The target is an IPExxxVDY family protein, with this sequence: MNKKVLKFEIDLDFVLLAITSSLKDYRLCYMVNRDLNFNFVKSEDLFLHPLHGEAPSYFSFYKYCWESSETEFYLISNKGSEGYLIPEMNKTDYLLMIKNYIDVNDLEDIVLRLNRIPEIVAAVKVDPKKIKSRENLLF

The starting design is a 76-residue minibinder: DDDDDEEEEEEEEEEEDELDQIIDFLLFLLKLLKQRIEELEKGGLNEGEMEILMAMENVIKEMLLILFQIMIEEEQ

Co-folded model of the target and the binder:
Amino acid sequence: MNKKVLKFEIDLDFVLLAITSSLKDYRLCYMVNRDLNFNFVKSEDLFLHPLHGEAPSYFSFYKYCWESSETEFYLISNKGSEGYLIPEMNKTDYLLMIKNYIDVNDLEDIVLRLNRIPEIVAAVKVDPKKIKSRENLLF
Amino acid sequence: DDDDDEEEEEEEEEEEDELDQIIDFLLFLLKLLKQRIEELEKGGLNEGEMEILMAMENVIKEMLLILFQIMIEEEQ
């Protein structure tokens, strides 16, 4: 049914930032909202159905949108109740996903401001096309 | 016999652990740099030291960008 869709590069047409921080999700959200002047709001957890019939894994999920450009921001925990959302990124505690258009200067500013938050050890842009578990980011 | 299998598996994983160890070390250095930068902001700035610390932070972040990309590609 969807095999050819994978060959058409199910387009990971988004920007992905890997965030290393020991903060709990609600504290990270507060710091990002305060320091970037964002308004992330908690949404229902993202979850994965288990491959083995075990309990699903739940991951914290926050949403924010720039209405003028329809740029969508998602703050997602990479470490959940039963494991990682993206296991090959096991040094990453959170993901910031940016969908739709974002100007390169705005993106650089976001990365700069994130890295100025003391409790964020690192925020680094990664290429989502190389991620093996990238299907977990198709929501 | 089971012990032999576990030991061989651990030795092979040790080479992959070298990348993990380098990444862990760089993340640790960033943590120390951010703590020092915060102390300077609270206790009175030394602009020369601050510029050096920020330059070091930028270099380490660029190294992490490269290493994270390598780690992601090795999982394929």

The site centers on the target's strand from Val121 to Lys125, beside Ala18 and Thr20. Around it lie the Glu88 to Thr92 loop, Asn115, Arg116, Pro118 and the stretch from Val126 to Lys132. The binder meets it with two helices, and each trial makes its swaps in the working design, the best binder so far. Every structure and every effect on binding here is computed, and none is measured.

## Trial 1: Positions 20, 24 and 30

Problem: On the binder's first helix, Asp20 and Asp24 touch the target's Lys91, Asp24 through a salt bridge, and Leu30 rests on the target's Val121. What does D20L/D24E/L30V do?

Solution: The variant is expected to be a weaker binder and is set aside. It has no reliable pose, so its contacts cannot be read. Less negative charge near Lys91 or a shorter reach toward Val121 could be responsible.

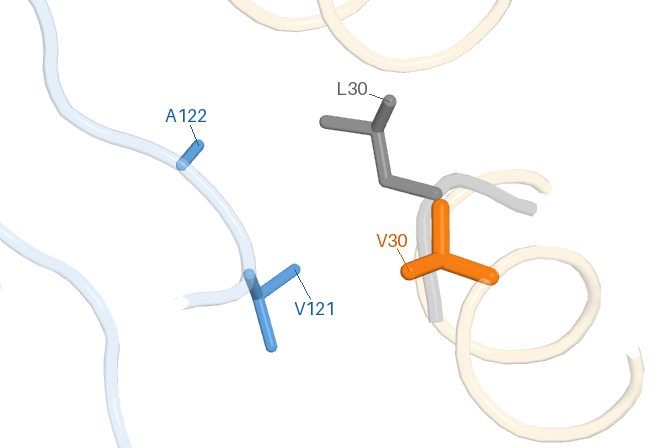
L30V is shown near the target's Val121 and Ala122, with the old side chain gray, the new one orange and target residues blue. Here and below, any dashes link polar atoms that lie close in one sampled model; the discussion ignores those that don't recur across predictions.

## Trial 2: Position 65

Problem: Leu65, on the binder's second helix, lies against the target's Val124. How does L65E fare?

Solution: The modelled interface improves greatly, and this becomes the working design. Glu65 still touches Val124, while the binder's Leu30 loses contact with Val121. These contacts do not explain the gain, though leucine's branched bulk may have fitted awkwardly.

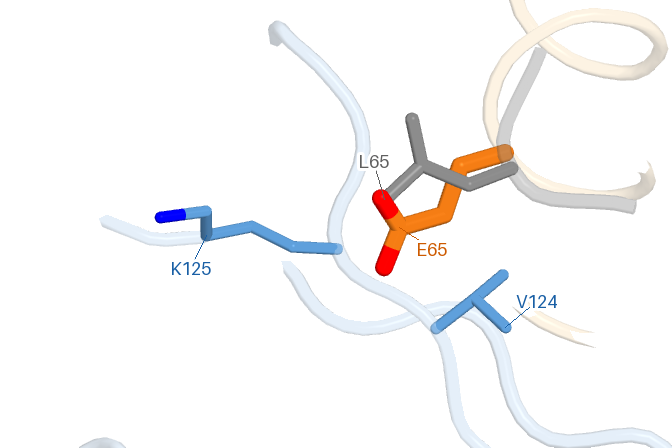
L65E is shown with the target's Val124 and Lys125.

## Trial 3: Positions 27 and 68

Problem: The binder's Leu27 covers the target's Thr20 and Val121, and its Phe68 sits among the target's Ala18, Lys91, Val124 and Val126. What follows from L27E/F68Y?

Solution: A much weaker binder is expected, and both swaps are dropped. No dependable pose emerges. Each swap brings a polar group to a largely nonpolar surface, where shedding water is probably costly, but their effects cannot be separated.

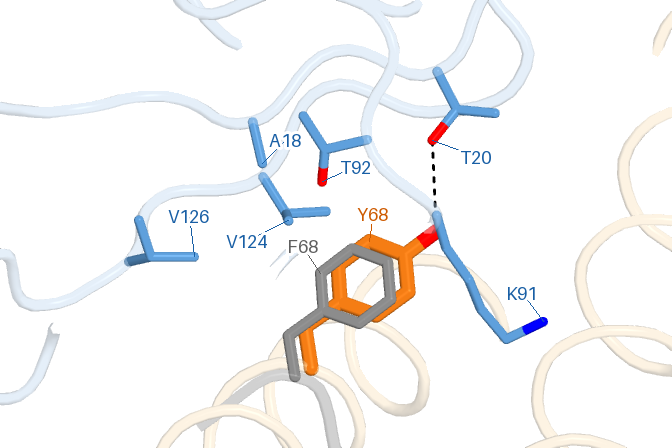
F68Y is shown among the target's Ala18, Thr20, Lys91, Val124 and Val126.

## Trial 4: Position 27

Problem: With the binder's Leu27 against the target's Thr20 and Val121, what does L27M change?

Solution: The modelled interface deteriorates, so leucine stays. Met27 keeps those partners and reaches Ala122. Elsewhere, the binder's Asp20 loses a salt bridge to Lys91, its Lys34 stops packing against Ile120, and its Glu38 slips off Pro118. The longer side chain may shift how the first helix sits.

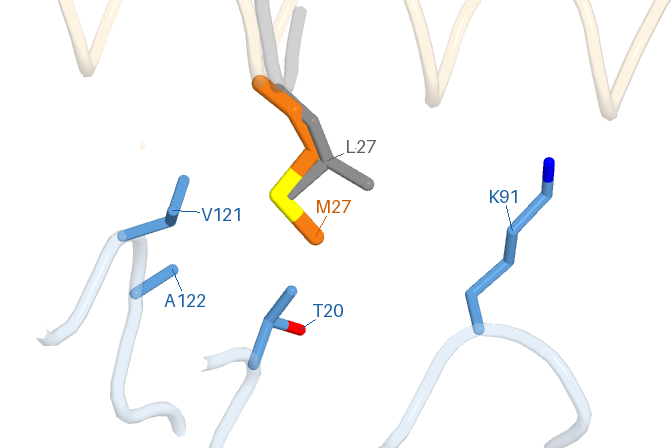
L27M is shown with the target's Thr20, Lys91, Val121 and Ala122.

## Trial 5: Position 24

Problem: The binder's Asp24 forms a salt bridge with the target's Lys91. What is the effect of D24S?

Solution: This design is expected to be a weaker binder, and Asp24 remains. Ser24 makes a hydrogen bond to Lys91, but a neutral hydroxyl probably holds the lysine less firmly than a carboxylate in this position.

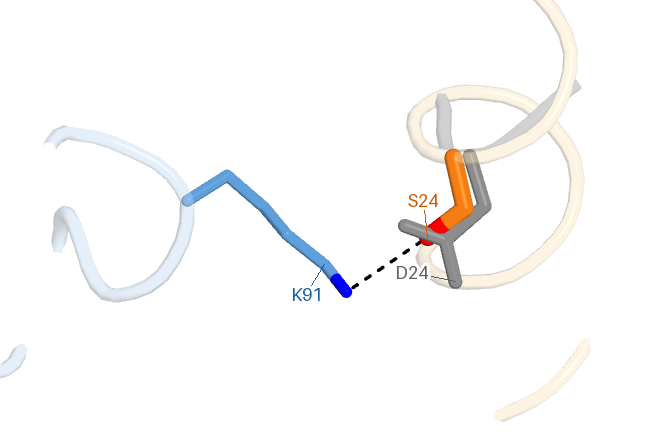
D24S is shown beside the target's Lys91.

## Trial 6: Position 68

Problem: The ring of the binder's Phe68 contacts the target's Ala18, Lys91, Val124 and Val126. How does F68D turn out?

Solution: The modelled interface deteriorates sharply, and the swap is discarded. The binder no longer docks convincingly. Aspartate could in principle pair with Lys91, but it probably leaves the ring's space unfilled and strands a charge among nonpolar groups.

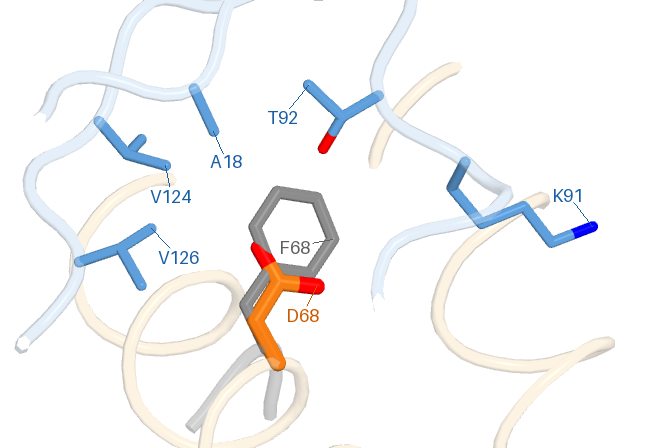
F68D is shown among the target's Ala18, Lys91, Thr92, Val124 and Val126.

## Trial 7: Positions 72, 73 and 75

Problem: Near the end of the binder's second helix, Ile72 touches the target's Met89, Val126, Lys130 and Ile131. Its Glu73 forms a salt bridge with Lys130, and its Glu75 lies against Glu88. What comes of I72V/E73V/E75R?

Solution: Predicted binding is about the same, and the working design stands. Val72 trades Val126 for Glu88, Val73 touches Lys130 without a salt bridge, and Arg75 stays against Glu88. The binder's Asp20 also loses its bridge to Lys91. This end seems tolerant, although opposing effects may cancel.

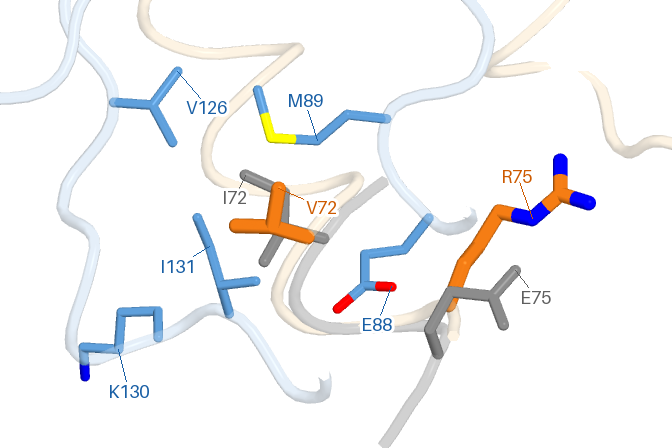
I72V and E75R are shown with the target's Glu88, Met89, Val126, Lys130 and Ile131.

## Trial 8: Positions 23 and 65

Problem: The binder's Ile23 leans on the target's Lys91, and its Glu65 on Val124. What happens with I23E/E65W?

Solution: The result is expected to be a far weaker binder, so neither swap is kept. Its placement is too uncertain to show contacts. Glutamate may be a poor partner for the hydrocarbon stem of Lys91, tryptophan may be too bulky beside Val124, or both.

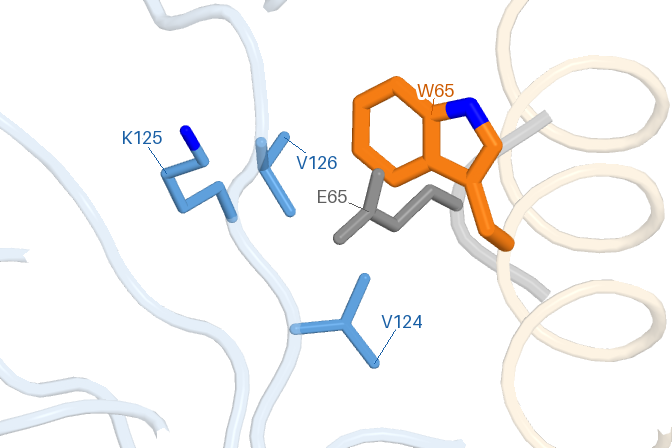
E65W is shown with the target's Val124, Lys125 and Val126.

## Trial 9: Positions 20, 54 and 57

Problem: The binder's Asp20 forms a salt bridge with the target's Lys91. On its second helix, Met54 grazes the target's Arg116 and Glu57 grazes Asn115. How does D20S/M54R/E57D compare?

Solution: A stronger binder is expected, and all three swaps enter the working design. Ser20 hydrogen-bonds to Lys91, while Arg54 and Asp57 make no lasting contact. The binder's Leu30 regains Val121, and its Lys61 gains a hydrogen bond to Asn115 and contact with Ala122. The helices may sit better, but no single swap can be credited.

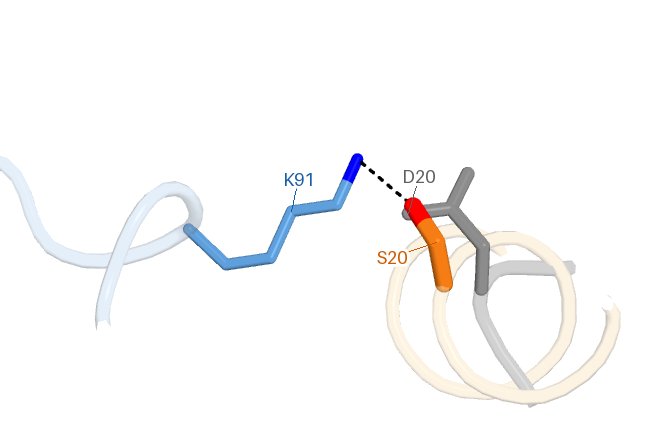
D20S is shown beside the target's Lys91.

## Trial 10: Positions 38 and 61

Problem: Glu38, on the binder's first helix, just brushes the target's Pro118. Lys61, on the second, hydrogen-bonds to the target's Asn115 and touches Ala122 and Val124. What does E38V/K61V bring?

Solution: The modelled interface improves, and the pair is carried forward. Val38 settles against Pro118, Val61 keeps only a packing contact with Asn115, and the binder's Glu65 now reaches Lys125. Valine plausibly suits proline's nonpolar ring, and removing Lys61 may ease repulsion from nearby basic target residues. Either swap could account for the gain.

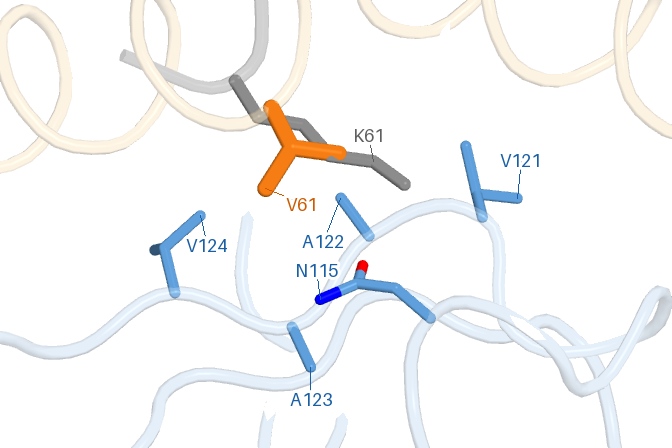
K61V is shown with the target's Asn115 and the strand from Val121 to Val124.

## Trial 11: Position 71

Problem: Met71, on the binder's second helix, rests against the target's Lys91. Where does M71G lead?

Solution: The modelled interface holds about level, and Met71 is retained. Gly71 has no persistent contact with the target. The methionine probably adds little, since other binder residues already surround Lys91.

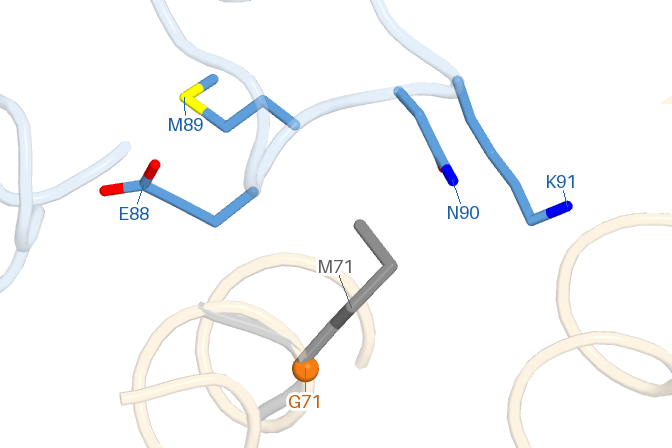
M71G is shown by the target's loop from Glu88 to Lys91.

## Trial 12: Positions 54, 57 and 69

Problem: The binder's Arg54 now lies against the target's Arg116 despite their like charges, and its Asp57 skims Asn115. Its Gln69 touches the target's Asp127 and hydrogen-bonds to that residue's backbone. What results from R54Q/D57S/Q69Y?

Solution: The variant is expected to be a weaker binder and is passed over. Gln54 hardly reaches Arg116, and Ser57 has no stable partner. Tyr69 leaves Asp127 for Lys130, against which the binder's Glu73 no longer packs. The lost backbone hydrogen bond is a plausible cause, though Q69Y is not tested alone.

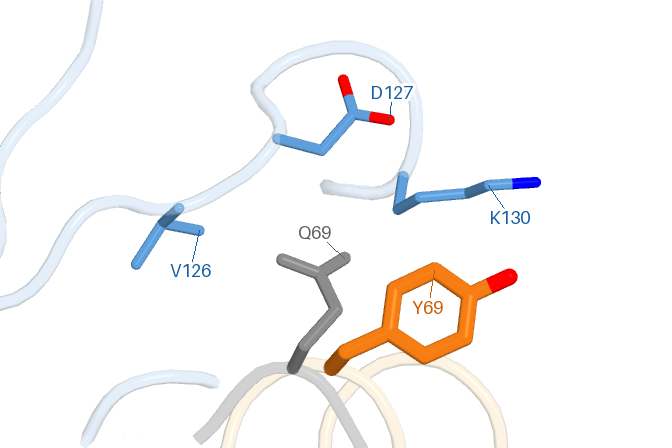
Q69Y is shown with the target's Val126, Asp127 and Lys130.

## Trial 13: Positions 23 and 71

Problem: The binder's Ile23 and Met71 both touch the target's Lys91. How does I23M/M71F perform?

Solution: Expected binding changes little, so the working design stays. Met23 keeps the Lys91 contact, while Phe71 only brushes the target's Glu88 and Asn90. The binder's Leu27 gains Lys91, and its Ile72 loses Lys130. Another nonpolar side chain seems able to cover the lysine's stem from position 23.

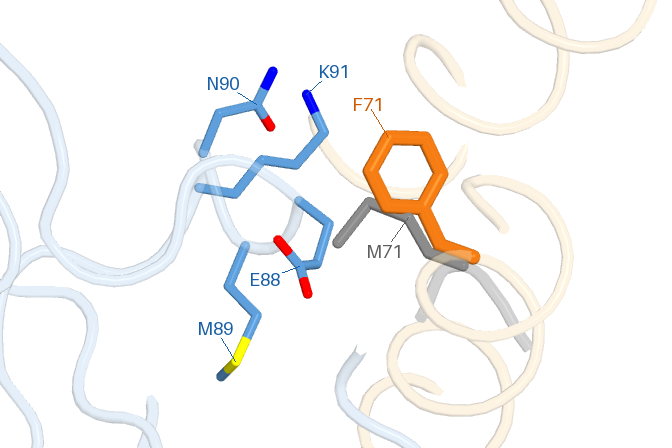
M71F is shown by the target's loop from Glu88 to Lys91.

## Trial 14: Positions 57 and 73

Problem: The binder's Asp57 makes glancing contact with the target's Asn115, and its Glu73 lies against Lys130. What does D57G/E73S do?

Solution: The modelled interface is essentially unchanged, and the swaps are not adopted. Gly57 has no regular partner, and Ser73 only skims Lys130. The binder's Leu30 and Lys34 lose Val121, while Lys34 gains a hydrogen bond to the target's Ile117 backbone. Both swapped positions appear peripheral.

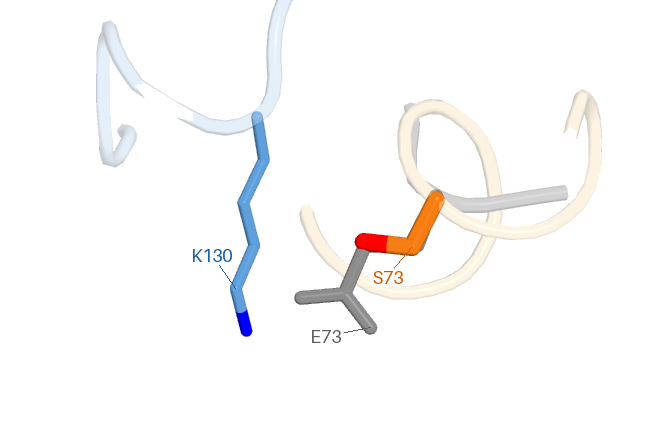
E73S is shown beside the target's Lys130.

## Trial 15: Position 30

Problem: The binder's Leu30 sits against the target's Val121. What is the effect of L30F?

Solution: The modelled interface deteriorates greatly, and leucine is kept. Phe30 touches the target's Asn115 and Ala122 as well as Val121. However, the binder's Lys34 moves from Pro118 and Val121 to Asn115, and its Glu65 loses Lys125. The ring probably fits poorly and displaces its neighbors, despite reaching more of the target.

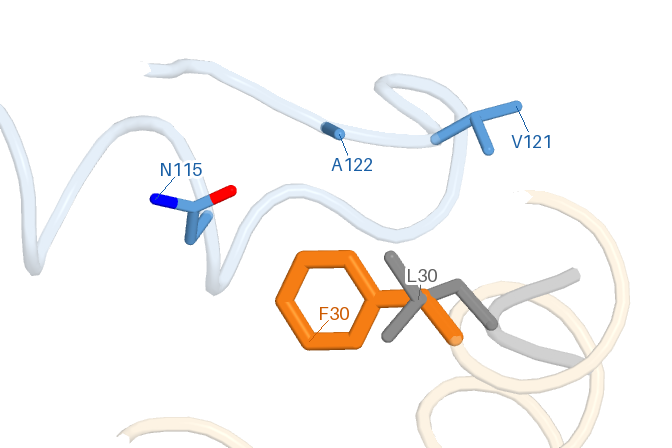
L30F is shown with the target's Asn115, Val121 and Ala122.

## Trial 16: Position 65

Problem: The binder's Glu65 touches the target's Val124 and Lys125. How does E65A fare?

Solution: It is expected to bind about as well, and Glu65 stays. Ala65 contacts Val124 but not Lys125. The charge therefore seems dispensable, which suggests that the gain from L65E owes more to removing leucine than to adding glutamate.

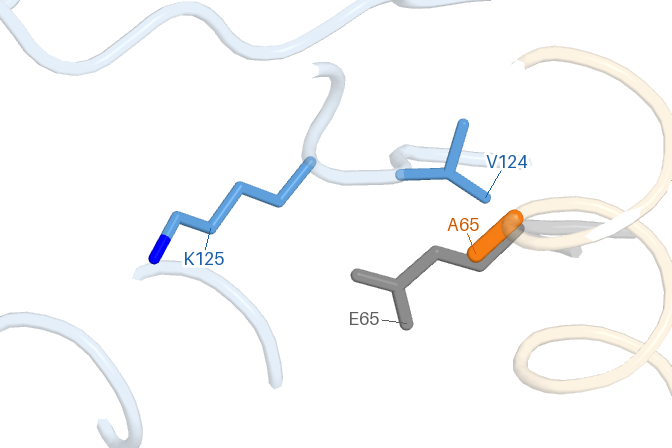
E65A is shown with the target's Val124 and Lys125.

## The overall design and its lessons

The best design comes from trial 10 and carries D20S/E38V/M54R/E57D/K61V/L65E. Its pose is predicted with confidence, and it is expected to be a much stronger binder than the start.

Its sequence is: DDDDDEEEEEEEEEEEDELSQIIDFLLFLLKLLKQRIVELEKGGLNEGEMEILRAMDNVIVEMLEILFQIMIEEEQ

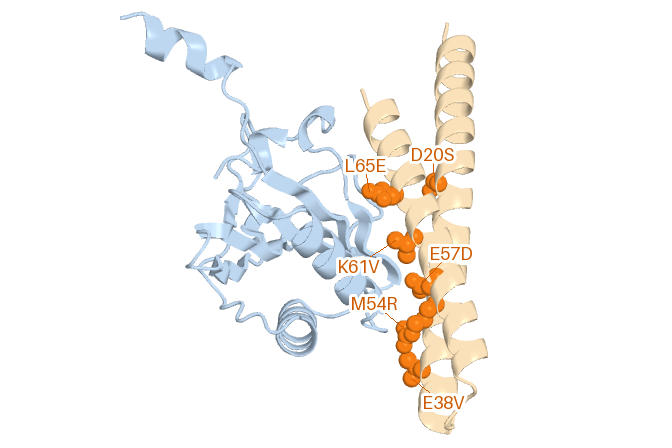
The whole final complex shows the target in pale blue and the binder in pale orange, with side chains that differ from the start as orange spheres.

The predictions favor a closely fitted nonpolar center, with the binder's Leu27 and Leu30 on the target's Val121 and its Phe68 among Ala18, Lys91 and Val124. They disfavor methionine at 27, phenylalanine at 30 and aspartate at 68. At binder position 65, beside the target's Val124, glutamate is preferred to leucine, and alanine serves about as well.

Around the target's Lys91, the favored arrangement is aspartate at binder position 24 for the charged tip and a nonpolar residue at 23 for the stem, with serine acceptable at 20. Valines at 38 and 61, facing the target's Pro118 and Asn115, are favored as a pair. The binder's Lys34 and Gln69 hydrogen-bond to the target's backbone and look worth keeping, though neither is tested alone. Binder positions 57, 71 and 73 appear permissive. Above all, the predictions favor avoiding buried charge and extra bulk in the center, even when a larger side chain touches more of the target.